Researcher: The design is an antibody Fv against a cyanobacterial glutathione S-transferase family protein, possibly just one domain of it.

Target: MNQWVLFANATLGLGLFLEDRRDREMPRLLTPLNDILSEQPFLTGSELTVADVAVASYLYFAKLLLPIDFSDYPAVESYLERLSQRPAFRKTLGQR

Starting design: VH: EVQLVESGGGLVQPGGSLRLSCAASGFTIYDYSIHWVRQAPGKGLEWVASILLKYGRTYYADSVKGRFTISADTSKNTAYLQMNSLRAEDTAVYYCARGVLDIGPFGGIYFDYWGQGTLVTVSS VL: DIQMTQSPSSLSASVGDRVTITCRASQSFDGPVAWYQQKPGKAPKLLIYSDDTLQSGVPSRFSGSRSGTDFTLTISSLQPEDFATYYCQQTDLRTMTLTFGQGTKVEIK

Folding the sequences together gives this model.
Amino acid sequence: MNQWVLFANATLGLGLFLEDRRDREMPRLLTPLNDILSEQPFLTGSELTVADVAVASYLYFAKLLLPIDFSDYPAVESYLERLSQRPAFRKTLGQR
Amino acid sequence: EVQLVESGGGLVQPGGSLRLSCAASGFTIYDYSIHWVRQAPGKGLEWVASILLKYGRTYYADSVKGRFTISADTSKNTAYLQMNSLRAEDTAVYYCARGVLDIGPFGGIYFDYWGQGTLVTVSS
Amino acid sequence: DIQMTQSPSSLSASVGDRVTITCRASQSFDGPVAWYQQKPGKAPKLLIYSDDTLQSGVPSRFSGSRSGTDFTLTISSLQPEDFATYYCQQTDLRTMTLTFGQGTKVEIK
Repeated sequence: MNQWVLFANATLGLGLFLEDRRDREMPRLLTPLNDILSEQPFLTGSELTVADVAVASYLYFAKLLLPIDFSDYPAVESYLERLSQRPAFRKTLGQR
Repeated sequence: EVQLVESGGGLVQPGGSLRLSCAASGFTIYDYSIHWVRQAPGKGLEWVASILLKYGRTYYADSVKGRFTISADTSKNTAYLQMNSLRAEDTAVYYCARGVLDIGPFGGIYFDYWGQGTLVTVSS
Repeated sequence: DIQMTQSPSSLSASVGDRVTITCRASQSFDGPVAWYQQKPGKAPKLLIYSDDTLQSGVPSRFSGSRSGTDFTLTISSLQPEDFATYYCQQTDLRTMTLTFGQGTKVEIK
């Protein structure tokens, strides 16, 4: 759980949002995420956790703001769709 | 001092066009987002359009898609709203606002500085 | 798209009263809420961002909170300068659309 939060804030955010690194970092960051999410619905298993909040938040911003094609990462796309349909993402985790 | 000054409002007939300007000072529009928010007489606030120059992105409310175009000129530190095919329901005070984009968990956009607004009246 | 519903639509209160305005999001994914104050003939002014963070220069009698999909602006002791209309606002991160509540008018009794 804490490893995923650190990954999101220190690695995923920087790797995707620094333009000069994105083309090289995107496969390195998204391929492992796609592999995990091909086998389970959420990052730590069958349940939504704060790991998903942290990682999905950066992926939503990346999809929305950046010229990124997620078509090579279909499990990541499915994951973001599953999360967008859940009631009150923050309320579910109790995060503030 | 951060300032946003709108101009270009006026009276226009249905089907007409206007171009609004938002001159910014005290910050660089490349580093922030610029947004247009309108308010029809006696009504609430309605978001219209956004430009995020750092990311090369523009976004529009459904009510104006295909008719309005937001743009910017960084050398003049000015954003624009080109409004075409105007309708009576576009009658409003148009504000420009500086957006702060907070990327990350629980991130979003909020408007920390607003201009004074410019009135657009669409009437026969 | 997200709809933001404010309640009440208007209220009357006396100086010194505690005032509470609620904003409710209609959908499951939500971002943080910001609150704005608008006086007649003036532009809106940011009061609160990120649900509960006070903008610089805003008096400490203003506070924000969140409980699930319900967001609350509280004025602990209403002052004469607080008569205004208040708006909540949210970003829909799925589409990058920005939505305001319909507003709550606070009037002096």

How does it sit?

Modeller: All structures and binding effects here are predictions, not experimental findings. Numbering is sequential along each chain. Binder residues carry HC (heavy chain) or LC (light chain), and the rest are the target's.

HC CDR-H2 meets the Leu64–Leu66 stretch, while CDR-H3 covers a largely hydrophobic patch including Phe17, Tyr58 and Phe61. LC Phe29 rests against Tyr60 and Phe89, and LC Asp51 and LC Asp52 form salt bridges in the basic region around Arg90 and Arg96.

Researcher: Is HC Y55W with HC I103V beneficial, detrimental or neutral?

Modeller: Strongly detrimental, by prediction. HC Tyr55 lies against Leu65 and Leu66, and HC Ile103 against Phe17, Tyr58, Phe61 and Leu65. The mutant cannot be placed reliably. Either the larger ring or the shorter branch could spoil the fit.

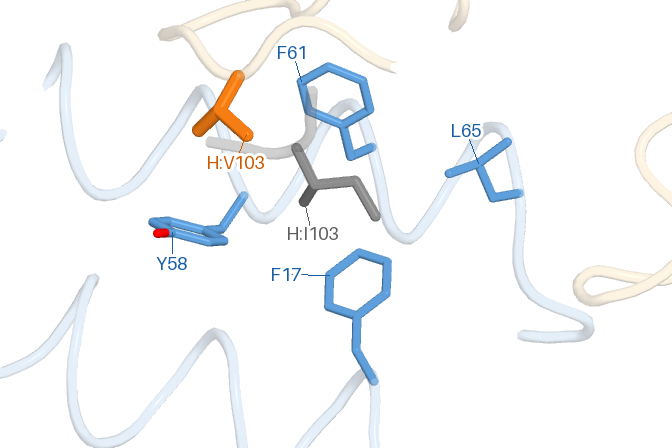
HC I103V overlaid on the reference pose, old side chain gray and new orange, with target Phe17, Tyr58, Phe61 and Leu65 in blue. In every panel, a dashed line is a polar contact in that particular model; the text goes by what most predictions agree on, which may be fewer bonds.

Researcher: Rank HC R57K plus LC L93Y against the reference, our best design so far.

Modeller: Their predicted binding looks equivalent. HC Lys57 still touches Leu65 but loses arginine's hydrogen bonds to the Leu65 and Leu66 backbone. In CDR-L3, LC Tyr93 keeps leucine's Phe61 contact and adds Tyr60. Loss and gain may cancel, and the reference stays.

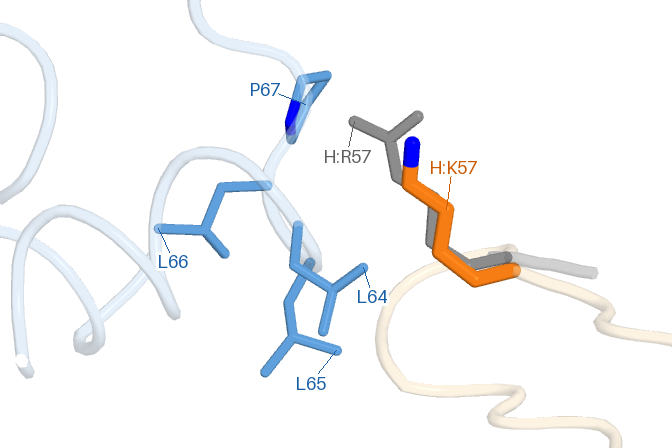
HC R57K beside target Leu64, Leu65, Leu66 and Pro67.

Researcher: Does HC Y59N improve binding?

Modeller: No, predicted binding is much worse. HC Tyr59, in CDR-H2, leans on Leu64 and hydrogen-bonds to its backbone. The mutant's placement is uncertain, but asparagine is probably too short to do either in this arrangement.

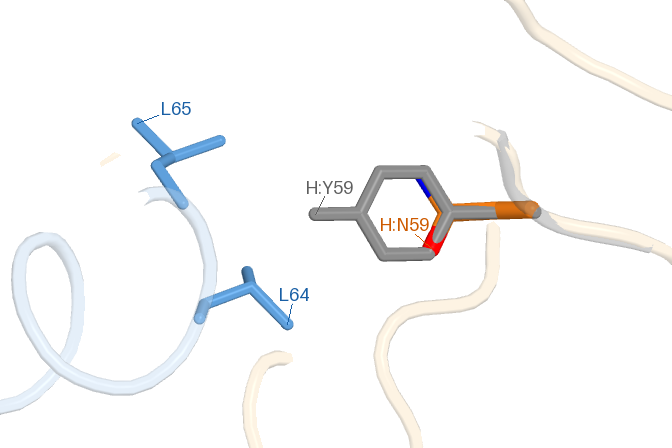
HC Y59N overlaid on the reference pose, near target Leu64 and Leu65.

Researcher: Does binding survive HC Y55F, HC F106H and LC D52G intact?

Modeller: No, it is predicted to weaken, with no dependable pose. HC Tyr55 loses its hydroxyl, HC Phe106 becomes more polar where it meets Val53 and Arg90, and LC Asp52 loses the charge that pairs with Arg96. Their effects cannot be separated.

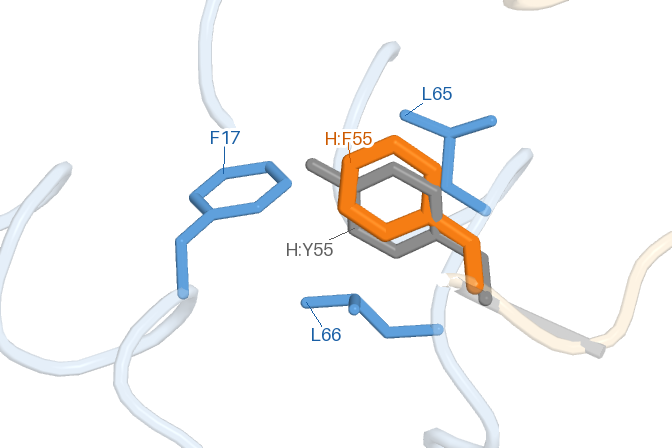
HC Y55F overlaid on the reference pose, near target Phe17, Leu65 and Leu66.

Researcher: Does LC D52S alone make the binder stickier?

Modeller: No, it is modelled as about equally sticky, so the reference stays. This CDR-L2 position gives up its Arg96 salt bridge, and serine finds no lasting partner. Elsewhere, LC Met96 gains Leu65 and HC Pro105 loses Ser57. The bridge seems dispensable, as solvent-exposed ones often are.

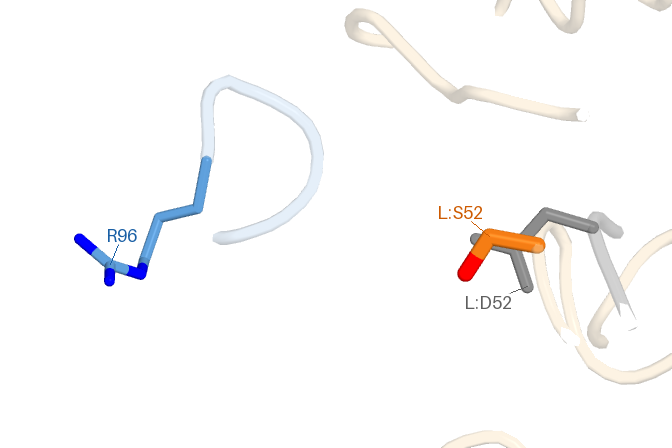
LC D52S with target Arg96.

Researcher: Which label fits HC Y55L?

Modeller: Detrimental, with a large predicted loss. The contacts of HC Tyr55 with Leu65 and Leu66 give way to an unresolved pose. Leucine is hydrophobic too, so tyrosine's particular size and flat shape probably matter.

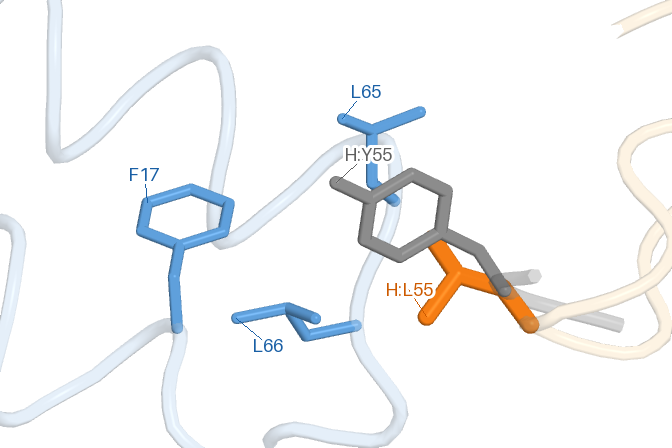
HC Y55L overlaid on the reference pose, near target Phe17, Leu65 and Leu66.

Researcher: Which binds more strongly, HC I103G or the reference?

Modeller: The reference, by a wide predicted margin. Glycine removes the side chain nestled among Phe17, Tyr58, Phe61 and Leu65, and no clear binding mode emerges. It likely leaves that patch uncovered and loosens the loop.

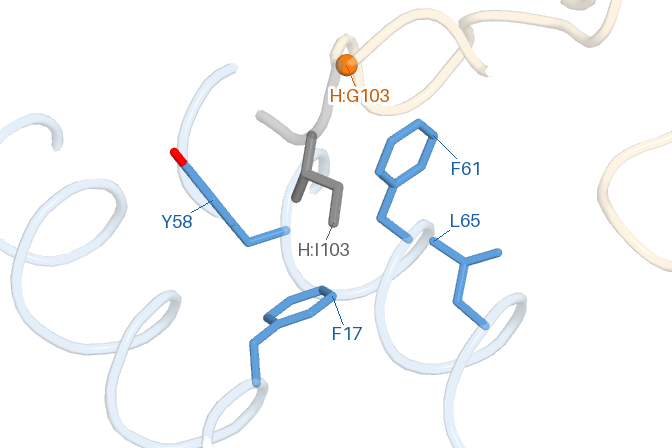
HC I103G amid target Phe17, Tyr58, Phe61 and Leu65.

Researcher: Do HC I103L, HC P105L and LC P32L improve binding?

Modeller: No, computed binding falls sharply and the pose becomes unreliable. In the reference, HC Ile103 fills the aromatic patch, HC Pro105 meets Ser57 and Tyr58, and LC Pro32 grazes Arg90. Removing both prolines may reshape the loops, but no mutation is isolated.

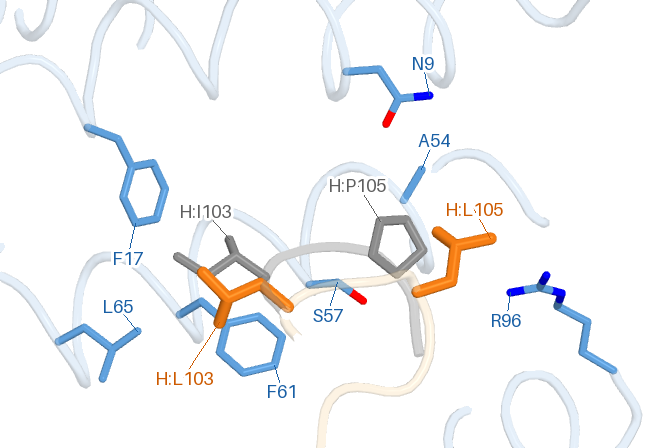
HC P105L and HC I103L near target Asn9, Phe17, Ser57 and Phe61.

Researcher: Does binding survive HC Y55W with HC L101R?

Modeller: No, it weakens greatly in the prediction, leaving no trustworthy pose. Tryptophan again replaces the tyrosine against Leu65 and Leu66, while HC Leu101, which brushes Phe61 and Leu65, becomes charged. Extra bulk or charge beside hydrophobic residues could be responsible.

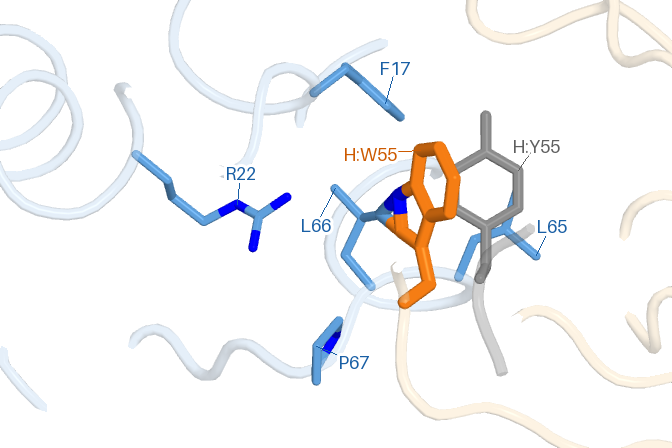
HC Y55W near target Phe17, Arg22, Leu65 and Leu66.

Researcher: Is the binder stickier with HC Y55I and HC P105L?

Modeller: No, it is expected to be far less sticky, and its position is uncertain. The ring against Leu65 and Leu66 goes, as does the proline against Ser57 and Tyr58. This echoes HC Y55L, though either mutation could contribute.

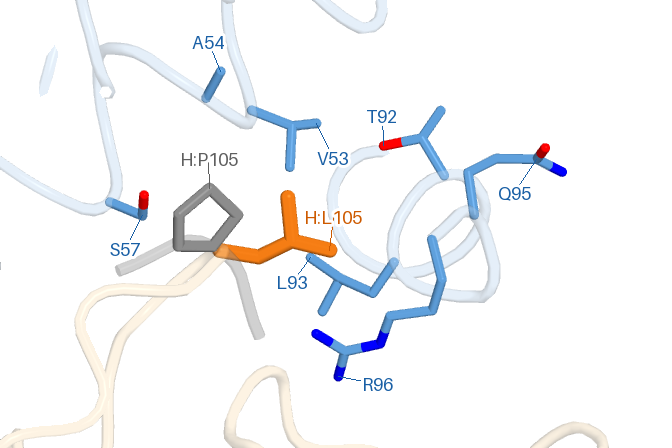
HC P105L near target Val53, Ala54, Ser57 and Arg96.

Researcher: How would you label HC P105N with LC G31P?

Modeller: Beneficial, with a large predicted gain, and this becomes the reference. Where proline rested against Ser57 and Tyr58, HC Asn105 makes backbone hydrogen bonds with Ser57 and Arg90. HC Ile103 gains one with Ser57, and HC Phe106 settles against Ala56 and Ser57. Meanwhile, HC Tyr59 leaves Leu64 and HC Arg57 loses its Leu66 bond.

LC Pro31 only skims Arg90, as glycine did. Replacing HC Pro105 frees a backbone NH, and the new proline may stiffen CDR-L1, but the credit belongs to the pair.

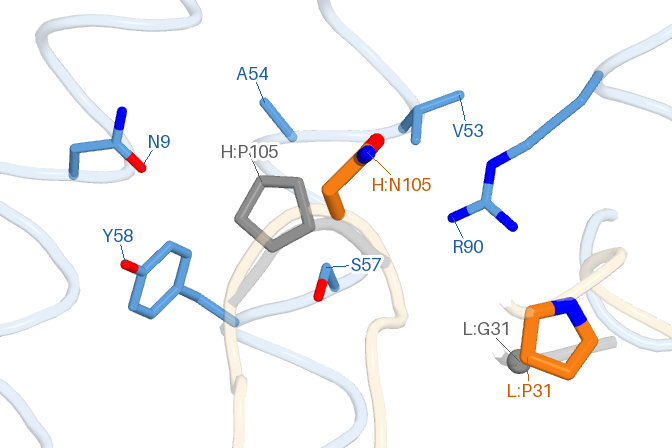
HC P105N and LC G31P with target Val53, Ser57, Tyr58 and Arg90.

Researcher: Rank HC I103L plus HC G108D against this reference.

Modeller: The reference is predicted to bind far more strongly, and the mutant has no settled pose. HC Ile103 contacts the aromatic patch and Ser57, while HC Gly108 just reaches Phe61. Aspartate may fit poorly beside that ring, though leucine's share is unknown.

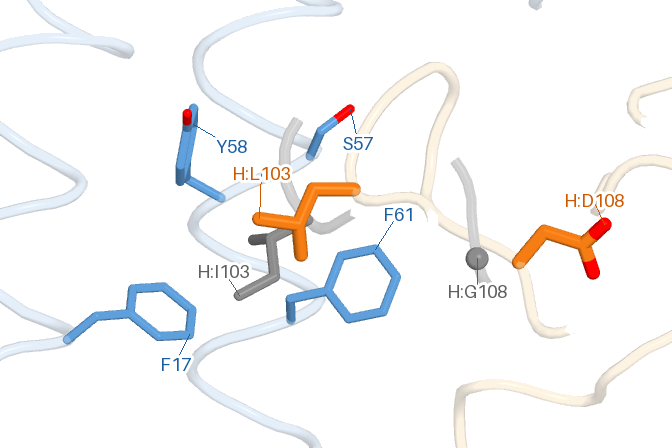
HC I103L and HC G108D near target Phe17, Ser57, Tyr58 and Phe61.

Researcher: Does LC P32Y improve binding?

Modeller: Yes, predicted binding improves, and it becomes the reference. Both old and new CDR-L1 residues touch Arg90 only lightly, so the contacts do not explain the gain.

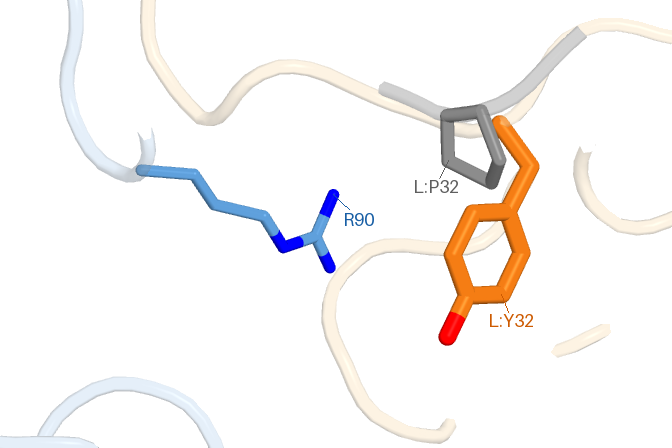
LC P32Y beside target Arg90.

Researcher: Does binding survive HC Y55F, LC P31G and LC Y32P intact?

Modeller: No, modelled binding weakens. HC Phe55 keeps tyrosine's contacts with Phe17, Leu65 and Leu66. LC Gly31 drifts from Arg90, while LC Pro32 still grazes it. LC Ser28 loses Ser84 and HC Asn105 loses Val53, although HC Phe106 gains a backbone bond with Ser57. Reverting CDR-L1 is a plausible cause, but the lost hydroxyl may count too.

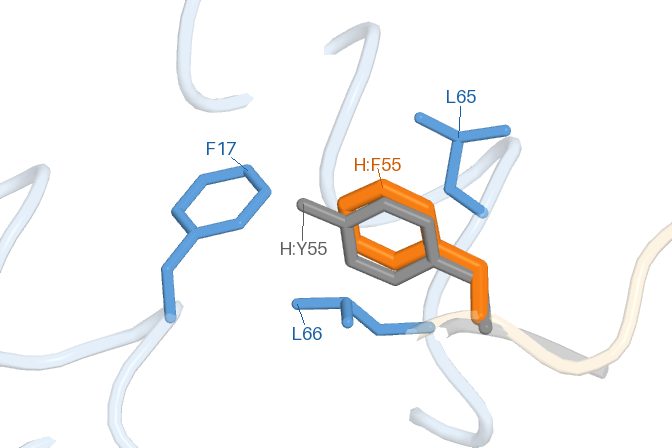
HC Y55F with target Phe17, Leu65 and Leu66.

Researcher: Does LC R94E make it stickier?

Modeller: No, less sticky by prediction. LC Arg94, in CDR-L3, donates a hydrogen bond to the Ser84 backbone. Glutamate cannot, and merely brushes Tyr60 and Leu64. LC Ser28 also loses Ser84, and LC Asp30 its bond to the Phe89 backbone, suggesting that arginine steadies this edge in the current reference.

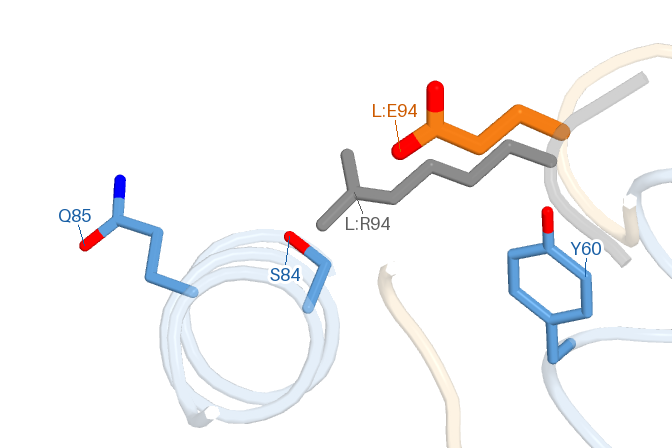
LC R94E near target Tyr60, Ser84 and Gln85.

Researcher: What label goes on HC I103L, HC G104V and LC R94E together?

Modeller: Beneficial, the prediction says, and all three enter the reference. HC Leu103 keeps Phe17, Tyr58 and Phe61 and adds a backbone bond with Ser57. HC Val104 skims Ser57 and Tyr58, as glycine did, plus Asn9. LC Glu94 again lacks the Ser84 bond.

HC Phe106 gains a backbone bond with Ser57, LC Ser28 pairs backbones with Phe89, and LC Asp30 trades its Phe89 bond for an Arg90 salt bridge. Since LC R94E alone is unfavorable, the HC pair apparently more than compensates, perhaps by reseating CDR-H3.

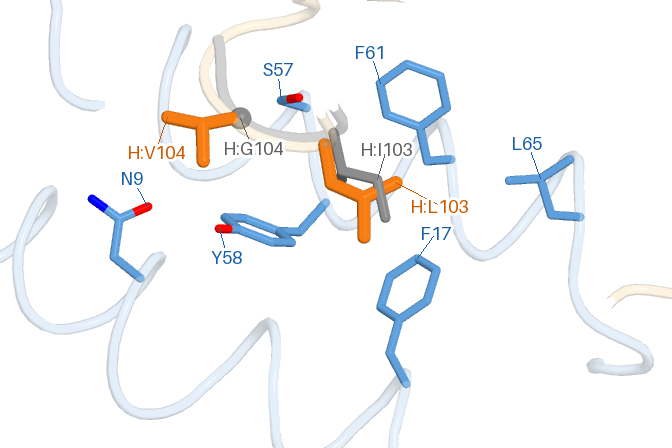
HC I103L and HC G104V with target Asn9, Phe17, Ser57, Tyr58 and Phe61.

Researcher: How do HC L103I, HC V104G and HC N105L together rank against that?

Modeller: The reference is far stronger in predicted binding, and the mutant cannot be positioned with confidence. It undoes the HC pair over the aromatic patch and replaces HC Asn105, which contacts Val53 and hydrogen-bonds with Ser57. Only HC Leu105 distinguishes it from the LC R94E mutant, which keeps a pose, so leucine probably suits this spot poorly.

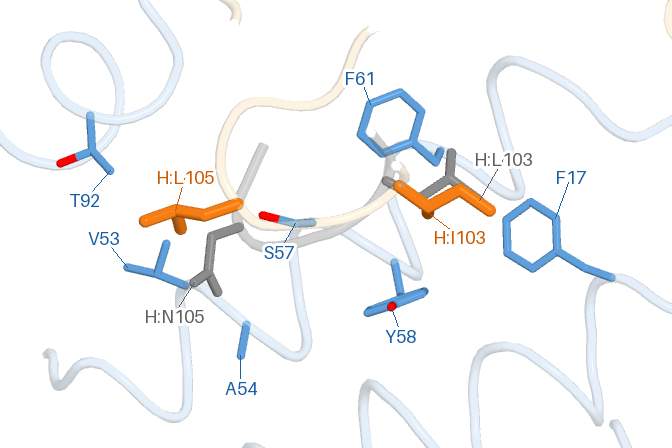
HC L103I and HC N105L near target Phe17, Val53, Ser57, Tyr58 and Phe61.

Researcher: Which design is best overall?

Modeller: The one carrying HC I103L, G104V and P105N with LC G31P, P32Y and R94E. Its modelled interface is confident, and its predicted binding far exceeds the starting design's.

Final design: VH: EVQLVESGGGLVQPGGSLRLSCAASGFTIYDYSIHWVRQAPGKGLEWVASILLKYGRTYYADSVKGRFTISADTSKNTAYLQMNSLRAEDTAVYYCARGVLDLVNFGGIYFDYWGQGTLVTVSS VL: DIQMTQSPSSLSASVGDRVTITCRASQSFDPYVAWYQQKPGKAPKLLIYSDDTLQSGVPSRFSGSRSGTDFTLTISSLQPEDFATYYCQQTDLETMTLTFGQGTKVEIK

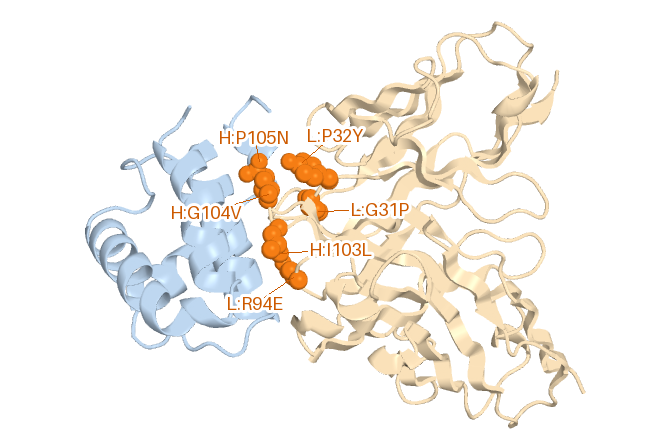
The final complex, target pale blue and binder pale orange, with side chains changed from the start as orange spheres.

Researcher: What does this target want from a binder?

Modeller: The predictions favor hydrophobic cover anchored by backbone hydrogen bonds. Over Phe17, Tyr58 and Phe61, that means HC Ile103, or HC Leu103 paired with HC Val104. HC Asn105 and HC Phe106 hold the helix around Ser57. HC Tyr55 supplies a ring against Leu65 and Leu66, with HC Arg57 bonding to the nearby backbone.

In CDR-L1, they favor polar LC Ser28 near Ser84, aromatic LC Phe29 against Tyr60 and Phe89, and acidic LC Asp30 at Arg90, followed by LC Pro31 and LC Tyr32. The Arg96 salt bridge looks optional.

They argue against aliphatic HC residue 55, glycine at HC 103, leucine at HC 105, HC Y59N in the starting pose and LC R94E alone. Tryptophan at HC 55 and charges beside Phe61 also look risky, though both appear only in combined mutants.